# Nanobody variants against a bacterial glutaredoxin

The target is a bacterial glutaredoxin.

Target sequence: MNDELKTKLDSLISQSQVMLFIKGTPEMPQCGFSARAMEMLIDAGIYFESFDILSDEDVRQGLKEYKSWPTYPQLYVKGELMGGVDIMQEMLEEGEFDELKEKLS

Starting nanobody, numbered sequentially along the chain: QVQLVESGGGLVQAGGSLRLSCGASGTVSGILKMGWYRQASGKQRELVASILRSGLTFYADSVKGRFTISRDNAKNTVYLQMNSLKPEDTAVYYCKASLDTDDGFFKYWGQGTQVTVSS

This is the structural model for those sequences.
Amino acid sequence: MNDELKTKLDSLISQSQVMLFIKGTPEMPQCGFSARAMEMLIDAGIYFESFDILSDEDVRQGLKEYKSWPTYPQLYVKGELMGGVDIMQEMLEEGEFDELKEKLS
Amino acid sequence: QVQLVESGGGLVQAGGSLRLSCGASGTVSGILKMGWYRQASGKQRELVASILRSGLTFYADSVKGRFTISRDNAKNTVYLQMNSLKPEDTAVYYCKASLDTDDGFFKYWGQGTQVTVSS
Repeated sequence: MNDELKTKLDSLISQSQVMLFIKGTPEMPQCGFSARAMEMLIDAGIYFESFDILSDEDVRQGLKEYKSWPTYPQLYVKGELMGGVDIMQEMLEEGEFDELKEKLS
Repeated sequence: QVQLVESGGGLVQAGGSLRLSCGASGTVSGILKMGWYRQASGKQRELVASILRSGLTFYADSVKGRFTISRDNAKNTVYLQMNSLKPEDTAVYYCKASLDTDDGFFKYWGQGTQVTVSS
């Protein structure tokens, strides 16, 4: 991975405290997993921004490699990968989103 | 497959400290989240603390300020430092690992370690 792509990925990851990489947009999700990830954040009352990885193939492939995470959606909090939809679901079931929201305040 | 081995449990007086360890072995590269859970006799298993691969931590209200979860990425080991122990902390403590792999999402549990806090 070249340094320009790495710098771009770091900028995108840090664009918001909560940054979600998804297929599509919040208004037009293109994947059920992406829609579910957004629903969990919305239902938890957590503000987030998103990036549509279908809009940029270099980002789509580069982020999988850079963070060693092979699937989307990918959730980043304060620049750190938290995981995808399955980890988010486990966190929801265990009440950890309420604590996450408090940590972001 | 992942195997989890807990250690560090035992008997301690109220106000004392214990440090639990959970070593993960096997196909560990996919571990995203590790955590400690406890089950007191006659009660449901409850989350005590968890830590994500990113280092972000979460705690049950009953242990905040007394317990600290940490991890050693090089050893694939998670620790629970338990300070200011109370009789109500008495339980079997279980380690759990959650993995996202090419083959799916999996959860693994350790066999548990007994913690007994005497008054």

All the structures and binding outcomes that follow are computer predictions, and none is a laboratory measurement.

Variant 1. We begin with L52F, in the nanobody's CDR2, and it comes out ahead of the starting design in the prediction. Leu52 reaches only Met82, on a strand of the target. Phe52 keeps that contact and extends to the target's helical residues Ile87, Met91 and Glu96, although the binder's Phe58 gives up Met91. The larger ring probably covers a mostly nonpolar patch that leucine leaves open. This variant becomes the running best.

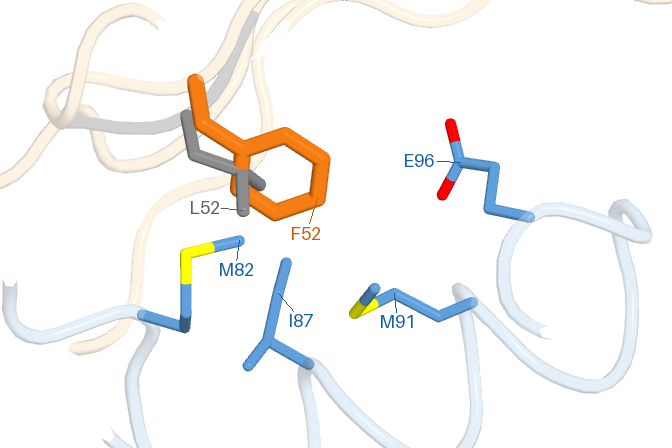
L52F with target Met82, Ile87, Met91 and Glu96; in the close-ups, old side chains are gray, new ones orange and target residues blue. These views use one predicted model apiece and draw its polar contacts as dashes; the text follows the consensus of the predictions, so the two can differ.

Variant 2. K33E+T57I+Y59F+S98D scores far below the running best. The model cannot place this binder reliably, so we have only the old contacts to reason from. Lys33, in CDR1, forms salt bridges with the target's Glu90, Glu94 and Glu96, and Ser98, in CDR3, hydrogen-bonds to Glu90. Making both acidic would set negative charge against negative charge. That is a likely cause, though the four swaps cannot be separated.

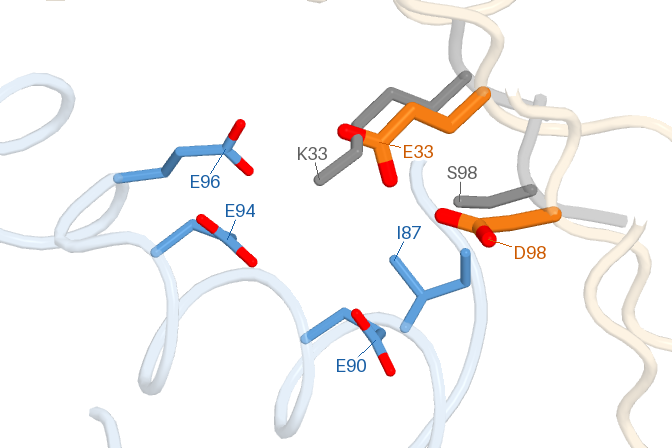
K33E and S98D with target Ile87, Glu90, Glu94 and Glu96.

Variant 3. Next is F52W+S98K+D100E+D102S, which comes out behind in the prediction. Trp52 touches the same four target residues as Phe52. Lys98 rests against the target's Ile87 and lacks the serine's hydrogen bond to Glu90, so the added positive charge finds no salt bridge. Glu100 leaves the target's Trp69 and only grazes Ser68, while Ser102 loses a faint contact with Pro70. A looser hold by CDR3 may contribute, but no single swap can be blamed.

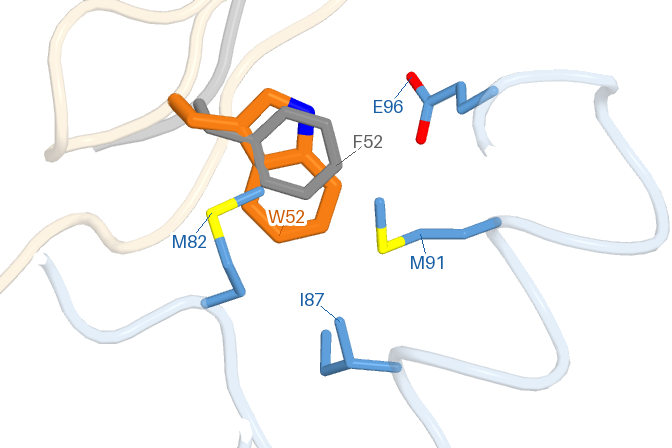
F52W with target Met82, Ile87, Met91 and Glu96.

Variant 4. With F52L+F58S+S98D+D102P, the design falls far behind in the prediction. Two CDR2 rings go at once: Leu52 again reaches only the target's Met82, and Ser58 keeps Glu96 but loses Glu99 and Leu100. Asp98 replaces a hydrogen bond to the target's Glu90 with a neighbouring negative charge, and Pro102 makes no lasting contact. The binder's Lys33 also loses its bridge to Glu94. Less buried surface and more repulsion probably add up.

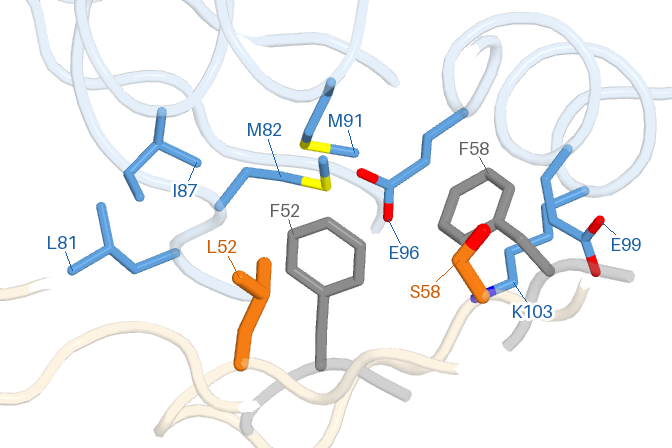
F58S and F52L with target residues including Met82, Ile87, Met91, Glu96 and Glu99.

Variant 5. T57I+Y59W+K96R+F105Y scores below the running best. Ile57 and Trp59 preserve the backbone hydrogen bonds to the target's Lys103 and Glu99. In CDR3, Arg96 still bridges to the target's Glu90 and Glu94, and Tyr105 even adds a hydrogen bond to Glu90. The losses lie elsewhere, as the binder's Lys33 drops its salt bridge to Glu94 and framework Lys64 drops its own to Glu102. These indirect changes may outweigh the new bond.

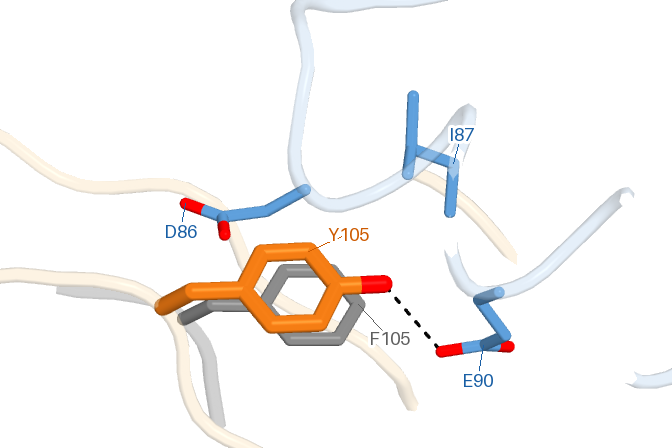
F105Y with target Asp86, Ile87 and Glu90.

Variant 6. The single CDR2 swap R53I comes out about level in the prediction. Neither arginine nor isoleucine holds a consistent contact with the target here, which may be why such a change in chemistry matters so little. The running best still carries only L52F.

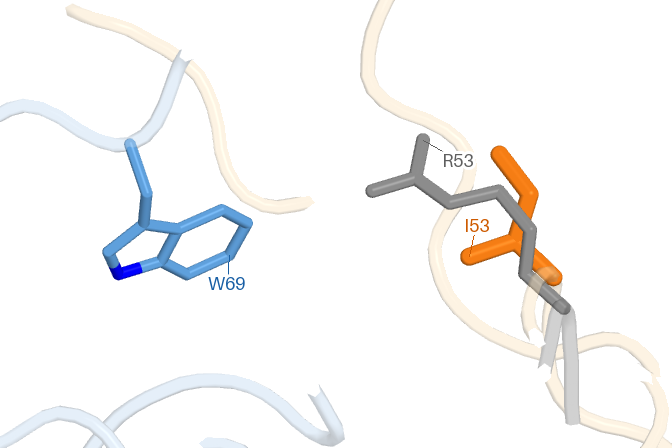
R53I with target Trp69.

Variant 7. L32A+S54G+L56V+D100L scores above the running best. In CDR3, Asp100 lies against the target's Trp69, with its charge near Asp86. Leu100 removes that likely repulsion and covers both Trp69 and Pro70, a nonpolar stretch of loop. The other swaps shrink side chains. Ala32, in CDR1, touches the target's Trp69 as well as Ile87. In CDR2, Gly54 brushes the target's Glu80 and Leu81, and Val56 trades Lys103 for Glu80 while keeping Met82.

The binder's Arg53 now meets Trp69 too, and hydrogen-bonds to the backbone of the target's Lys67 and Ser68. Smaller side chains may let the loops settle closer, but the credit belongs to the group, and all four swaps are carried forward.

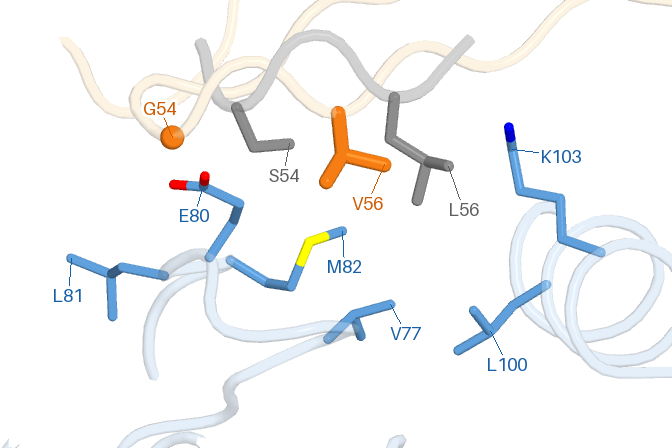
L56V and S54G with target residues including Glu80, Leu81, Met82 and Lys103.

Variant 8. The prediction puts S50R+F52I+T57N+L100I far behind, with no dependable binding arrangement. In the running best, the small Ser50 of CDR2 hydrogen-bonds to the target's Glu96. Arginine offers the complementary charge but may be too long for the space. Ile52 also gives up the ring that spans the target's Met82, Ile87 and Met91. Both are plausible causes, and neither is isolated.

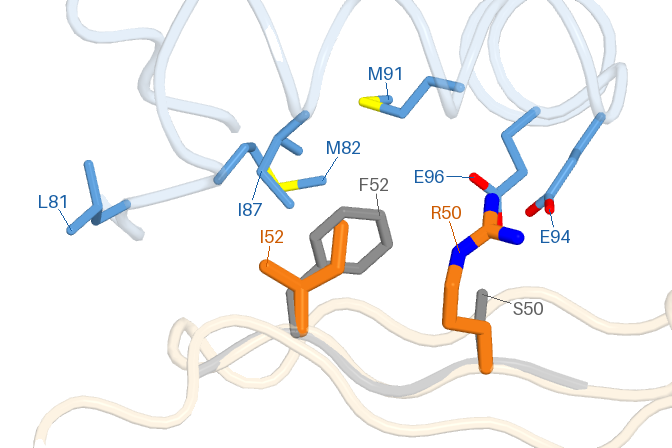
F52I and S50R, laid onto the earlier design's pose, with target residues including Met82, Ile87, Met91 and Glu96.

Variant 9. F52Y+R53L+F58D+K96G also scores far below the running best, and the model finds no convincing complex. Phe58 covers the target's Met82, Met91 and Leu100 alongside Glu96 and Glu99, so aspartate would strip nonpolar contact and put a negative charge among acids. Gly96 cannot bridge to the target's Glu90 and Glu94, and Leu53 cannot make the arginine's side-chain hydrogen bonds. With so much removed, we learn little about Tyr52 itself.

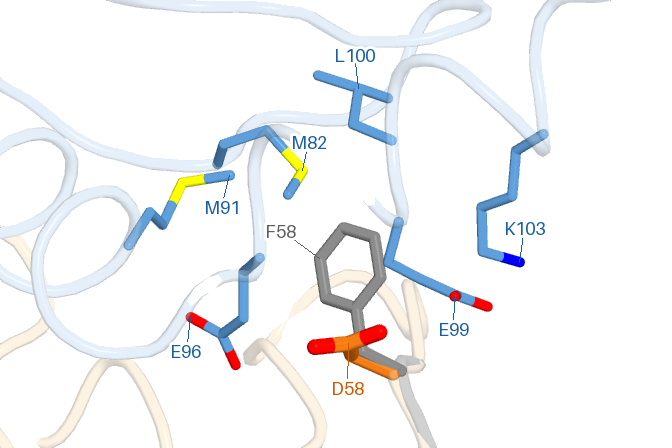
F58D, laid onto the earlier design's pose, with target Met82, Met91, Glu96, Glu99, Leu100 and Lys103.

Variant 10. Now F52W is tried alone, and it comes out far behind in the prediction. The phenylalanine's contacts with the target's Met82, Ile87, Met91 and Glu96 give way to a complex too uncertain to interpret. Tryptophan does sit at this site in variant 3, another design that falls behind, but the surrounding binder residues differ there. We can infer a size preference: leucine underfills the patch, and tryptophan is probably too bulky, at least with the present loops.

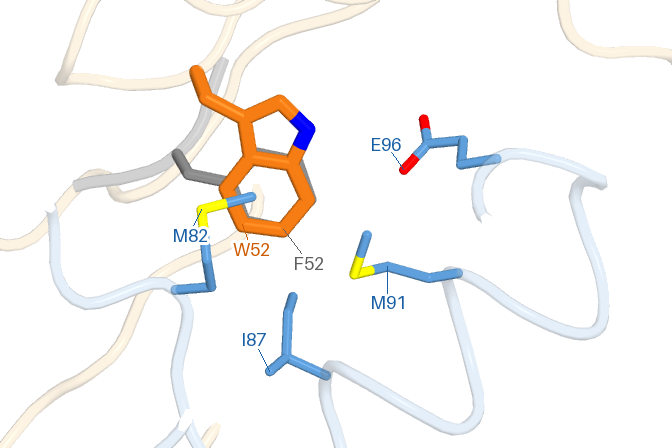
F52W with target Met82, Ile87, Met91 and Glu96.

Variant 11. R53Y scores below the running best. Arg53 lies against the target's Trp69 and bonds to the backbone of Lys67 and Ser68, whereas Tyr53 keeps no regular contact at all. The binder's Lys33 also loses its bridge to Glu94. The rigid ring seems unable to settle against this loop, leaving the arginine's contacts unreplaced.

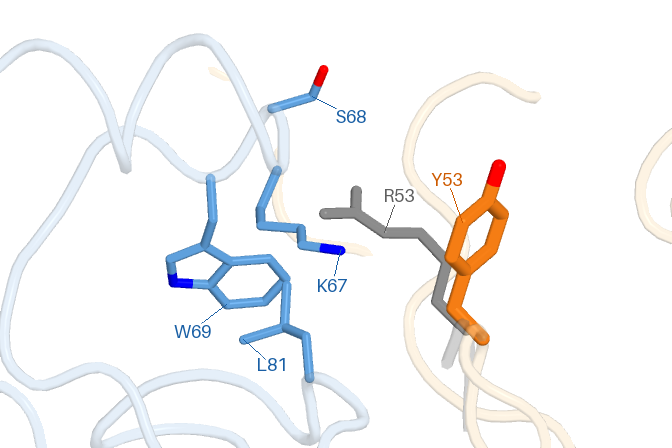
R53Y with target Lys67, Ser68, Trp69 and Leu81.

Variant 12. For Y59F, in CDR2, the prediction is essentially a tie. Tyr59 has only a glancing contact with the target's Glu99, and Phe59 forms a backbone hydrogen bond to it. That bond needs no particular side chain, and the tyrosine hydroxyl appears dispensable. The running best is unchanged.

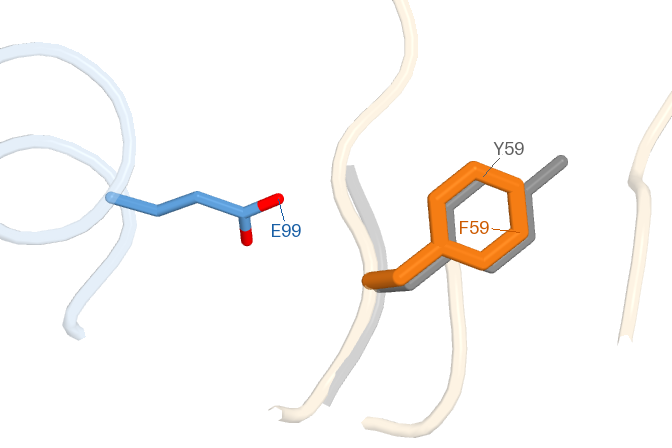
Y59F with target Glu99.

Variant 13. K33H lands far behind in the prediction. Lys33 rests on the target's Ile87 and bridges to Glu90, Glu94 and Glu96. Histidine, shorter and mostly uncharged at neutral pH, loses all three bridges and only skims the surface. The binder's Arg53 also loses its hold on Ser68 and Trp69, and minor gains elsewhere do not compensate. This single swap is our clearest evidence that the acidic cluster favors a long, positive side chain here.

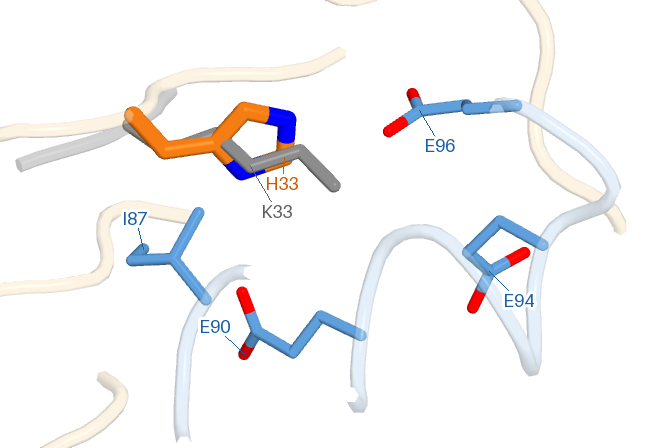
K33H with target Ile87, Glu90, Glu94 and Glu96.

Variant 14. S50Y scores far below the running best. Tyr50 still touches the target's Glu96, but the serine's hydrogen bond is gone. The target's Glu94 also loses both its salt bridge with the binder's Lys33 and its hydrogen bond with framework Tyr37. A bulky residue here probably pushes the polar network apart, which would also fit the result with Arg50 in variant 8.

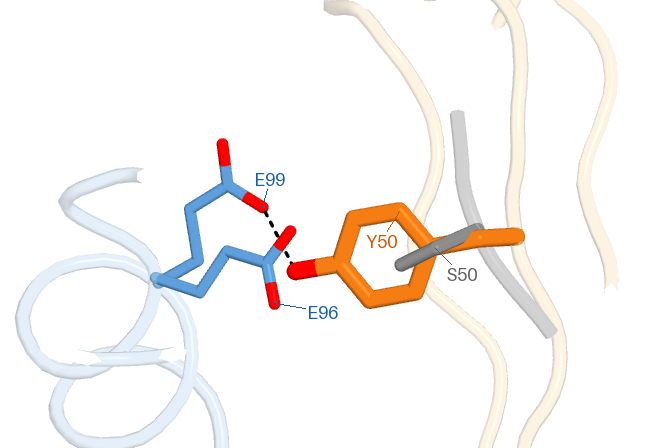
S50Y with target Glu96 and Glu99.

Variant 15. Back in CDR1, A32N comes out behind in the prediction. Asn32 keeps the alanine's contacts with the target's Trp69 and Ile87, and adds a hydrogen bond to the backbone of Met82. Meanwhile the binder's Arg53 loses Ser68 and Trp69. The new bond may not repay that disturbance, or the cost of placing a polar amide between nonpolar side chains.

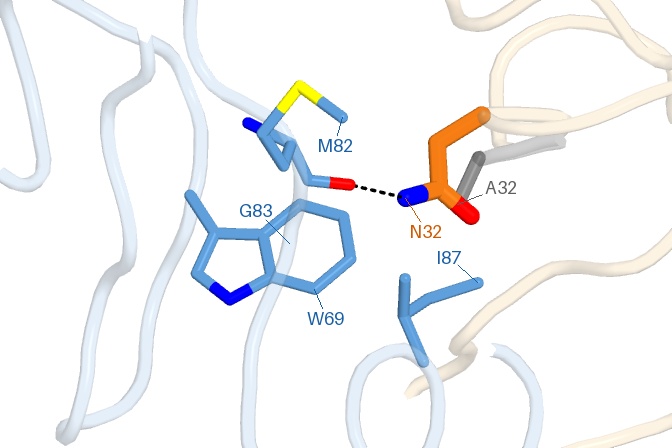
A32N with target Trp69, Met82, Gly83 and Ile87.

Variant 16. R53I returns, now on the variant 7 background, and scores above the running best. Ile53 gives up the hydrogen bonds to the backbone of the target's Lys67 and Ser68, but keeps Trp69 and adds Leu81. The binder's Val56 gains Lys103, while Lys33 loses its bridge to Glu94 and Phe52 loses Glu96. A compact hydrophobic side chain seems to suit Trp69 and Leu81 better than arginine or tyrosine does. The same swap is neutral in variant 6, so the four intervening swaps probably bring this position within reach. Ile53 is carried forward.

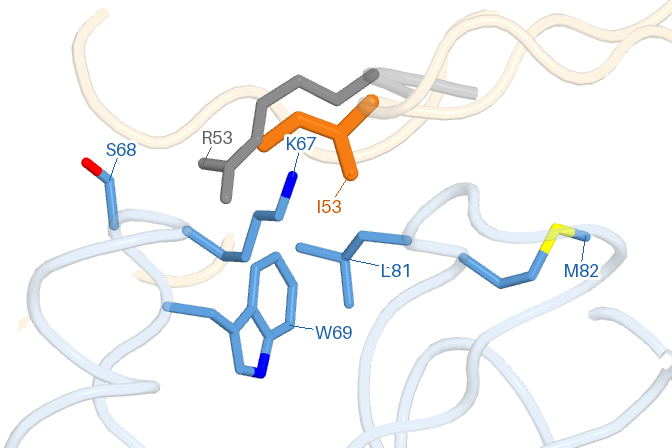
R53I with target Lys67, Ser68, Trp69, Leu81 and Met82.

Variant 17. T57Y+F58R+K96N+F105K comes out far behind in the prediction, without a trustworthy placement. In the running best, Phe58 covers the target's Met82 and Leu100, Phe105 lies against Asp86 and Ile87, and Lys96 bridges to Glu90 and Glu94. The variant exchanges both rings for charged side chains and removes the basis for those bridges. Adding positive charge near an acidic surface apparently cannot make up for this, though the individual costs are unknown.

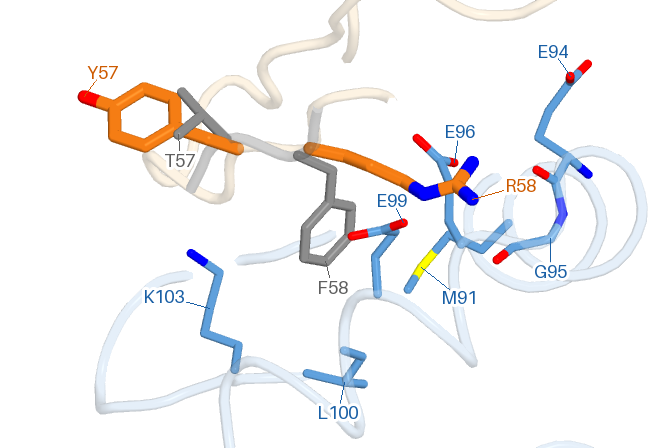
F58R and T57Y, laid onto the earlier design's pose, with target residues including Met91, Glu96, Glu99, Leu100 and Lys103.

Variant 18. F58L scores about even with the running best. Leu58 loses the target's Met82 but retains Glu96, Glu99, Leu100 and Lys103. Elsewhere, the binder's Tyr37 loses its hydrogen bond to Glu94, and its Lys107 gains contact with Glu90. Hydrophobic bulk seems to matter more here than an aromatic ring. Phe58 stays.

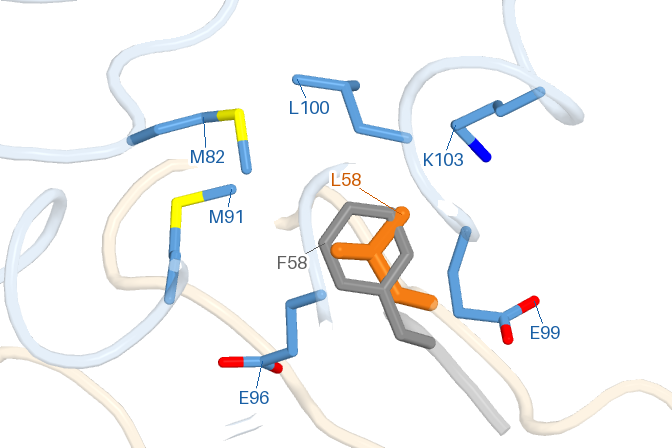
F58L with target Met82, Met91, Glu96, Glu99, Leu100 and Lys103.

Variant 19. V56E falls behind in the prediction. Val56 touches the target's Glu80, Met82 and Lys103. Glu56 keeps Met82 and forms a salt bridge with Lys103, but loses Glu80. An exposed salt bridge often gains little against water, and this one may not offset bringing a charge beside Met82 and near the acidic Glu80. The swap is not kept.

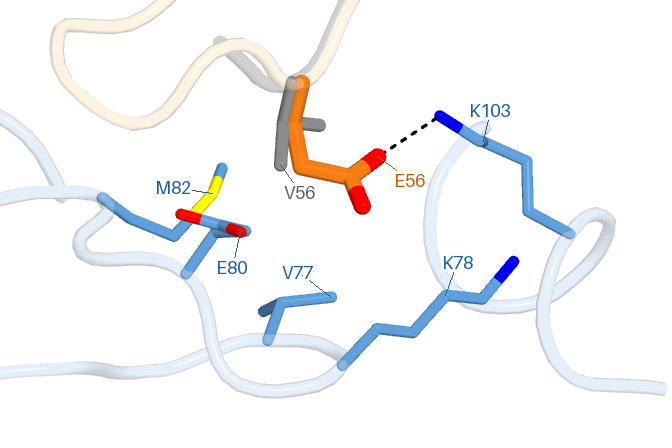
V56E with target Val77, Lys78, Glu80, Met82 and Lys103.

The best design overall is variant 16, which carries L32A+L52F+R53I+S54G+L56V+D100L. It scores far above the start, and its interface is predicted with confidence.

Final sequence: QVQLVESGGGLVQAGGSLRLSCGASGTVSGIAKMGWYRQASGKQRELVASIFIGGVTFYADSVKGRFTISRDNAKNTVYLQMNSLKPEDTAVYYCKASLLTDDGFFKYWGQGTQVTVSS

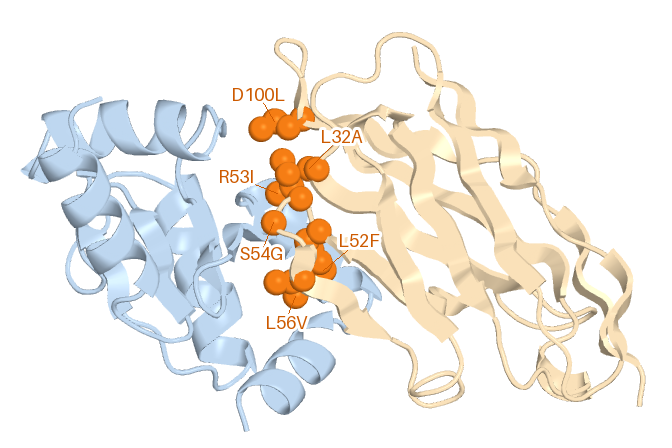
The whole final complex, with the target pale blue, the binder pale orange and side chains that differ from the start as orange spheres.

So what does this glutaredoxin want from a binder? First, the predictions favor well-fitted nonpolar cover. Binder position 52 does best with phenylalanine, spanning the target's Met82, Ile87 and Met91. Position 58 takes phenylalanine or leucine against the target's Leu100 and its neighbours. Isoleucine at 53 meets the target's Trp69 and Leu81, with a benefit seen only once Ala32, Gly54, Val56 and Leu100 are in the binder. Those four are supported as a group, although alanine at 32 and valine at 56 each also beat a polar replacement.

Second, the predictions favor precisely placed partners for the target's Glu90, Glu94 and Glu96. The binder's Lys33 and Ser50 have the clearest support, since replacing either alone brings a large predicted loss. Its Tyr37, Lys96 and Ser98 complete that network, and Phe105 covers the target's Asp86 and Ile87, though none of these four is tested alone.

The predictions argue against bulk at binder position 50, tryptophan at 52, tyrosine at 53 and loss of the charge at 33. Less directly, they argue against acidic side chains facing the glutamate cluster. Nor do they reliably reward an extra hydrogen bond or salt bridge, as Asn32 and Glu56 show. They favor side chains that fit the nonpolar surface while preserving most of the charged network beside it.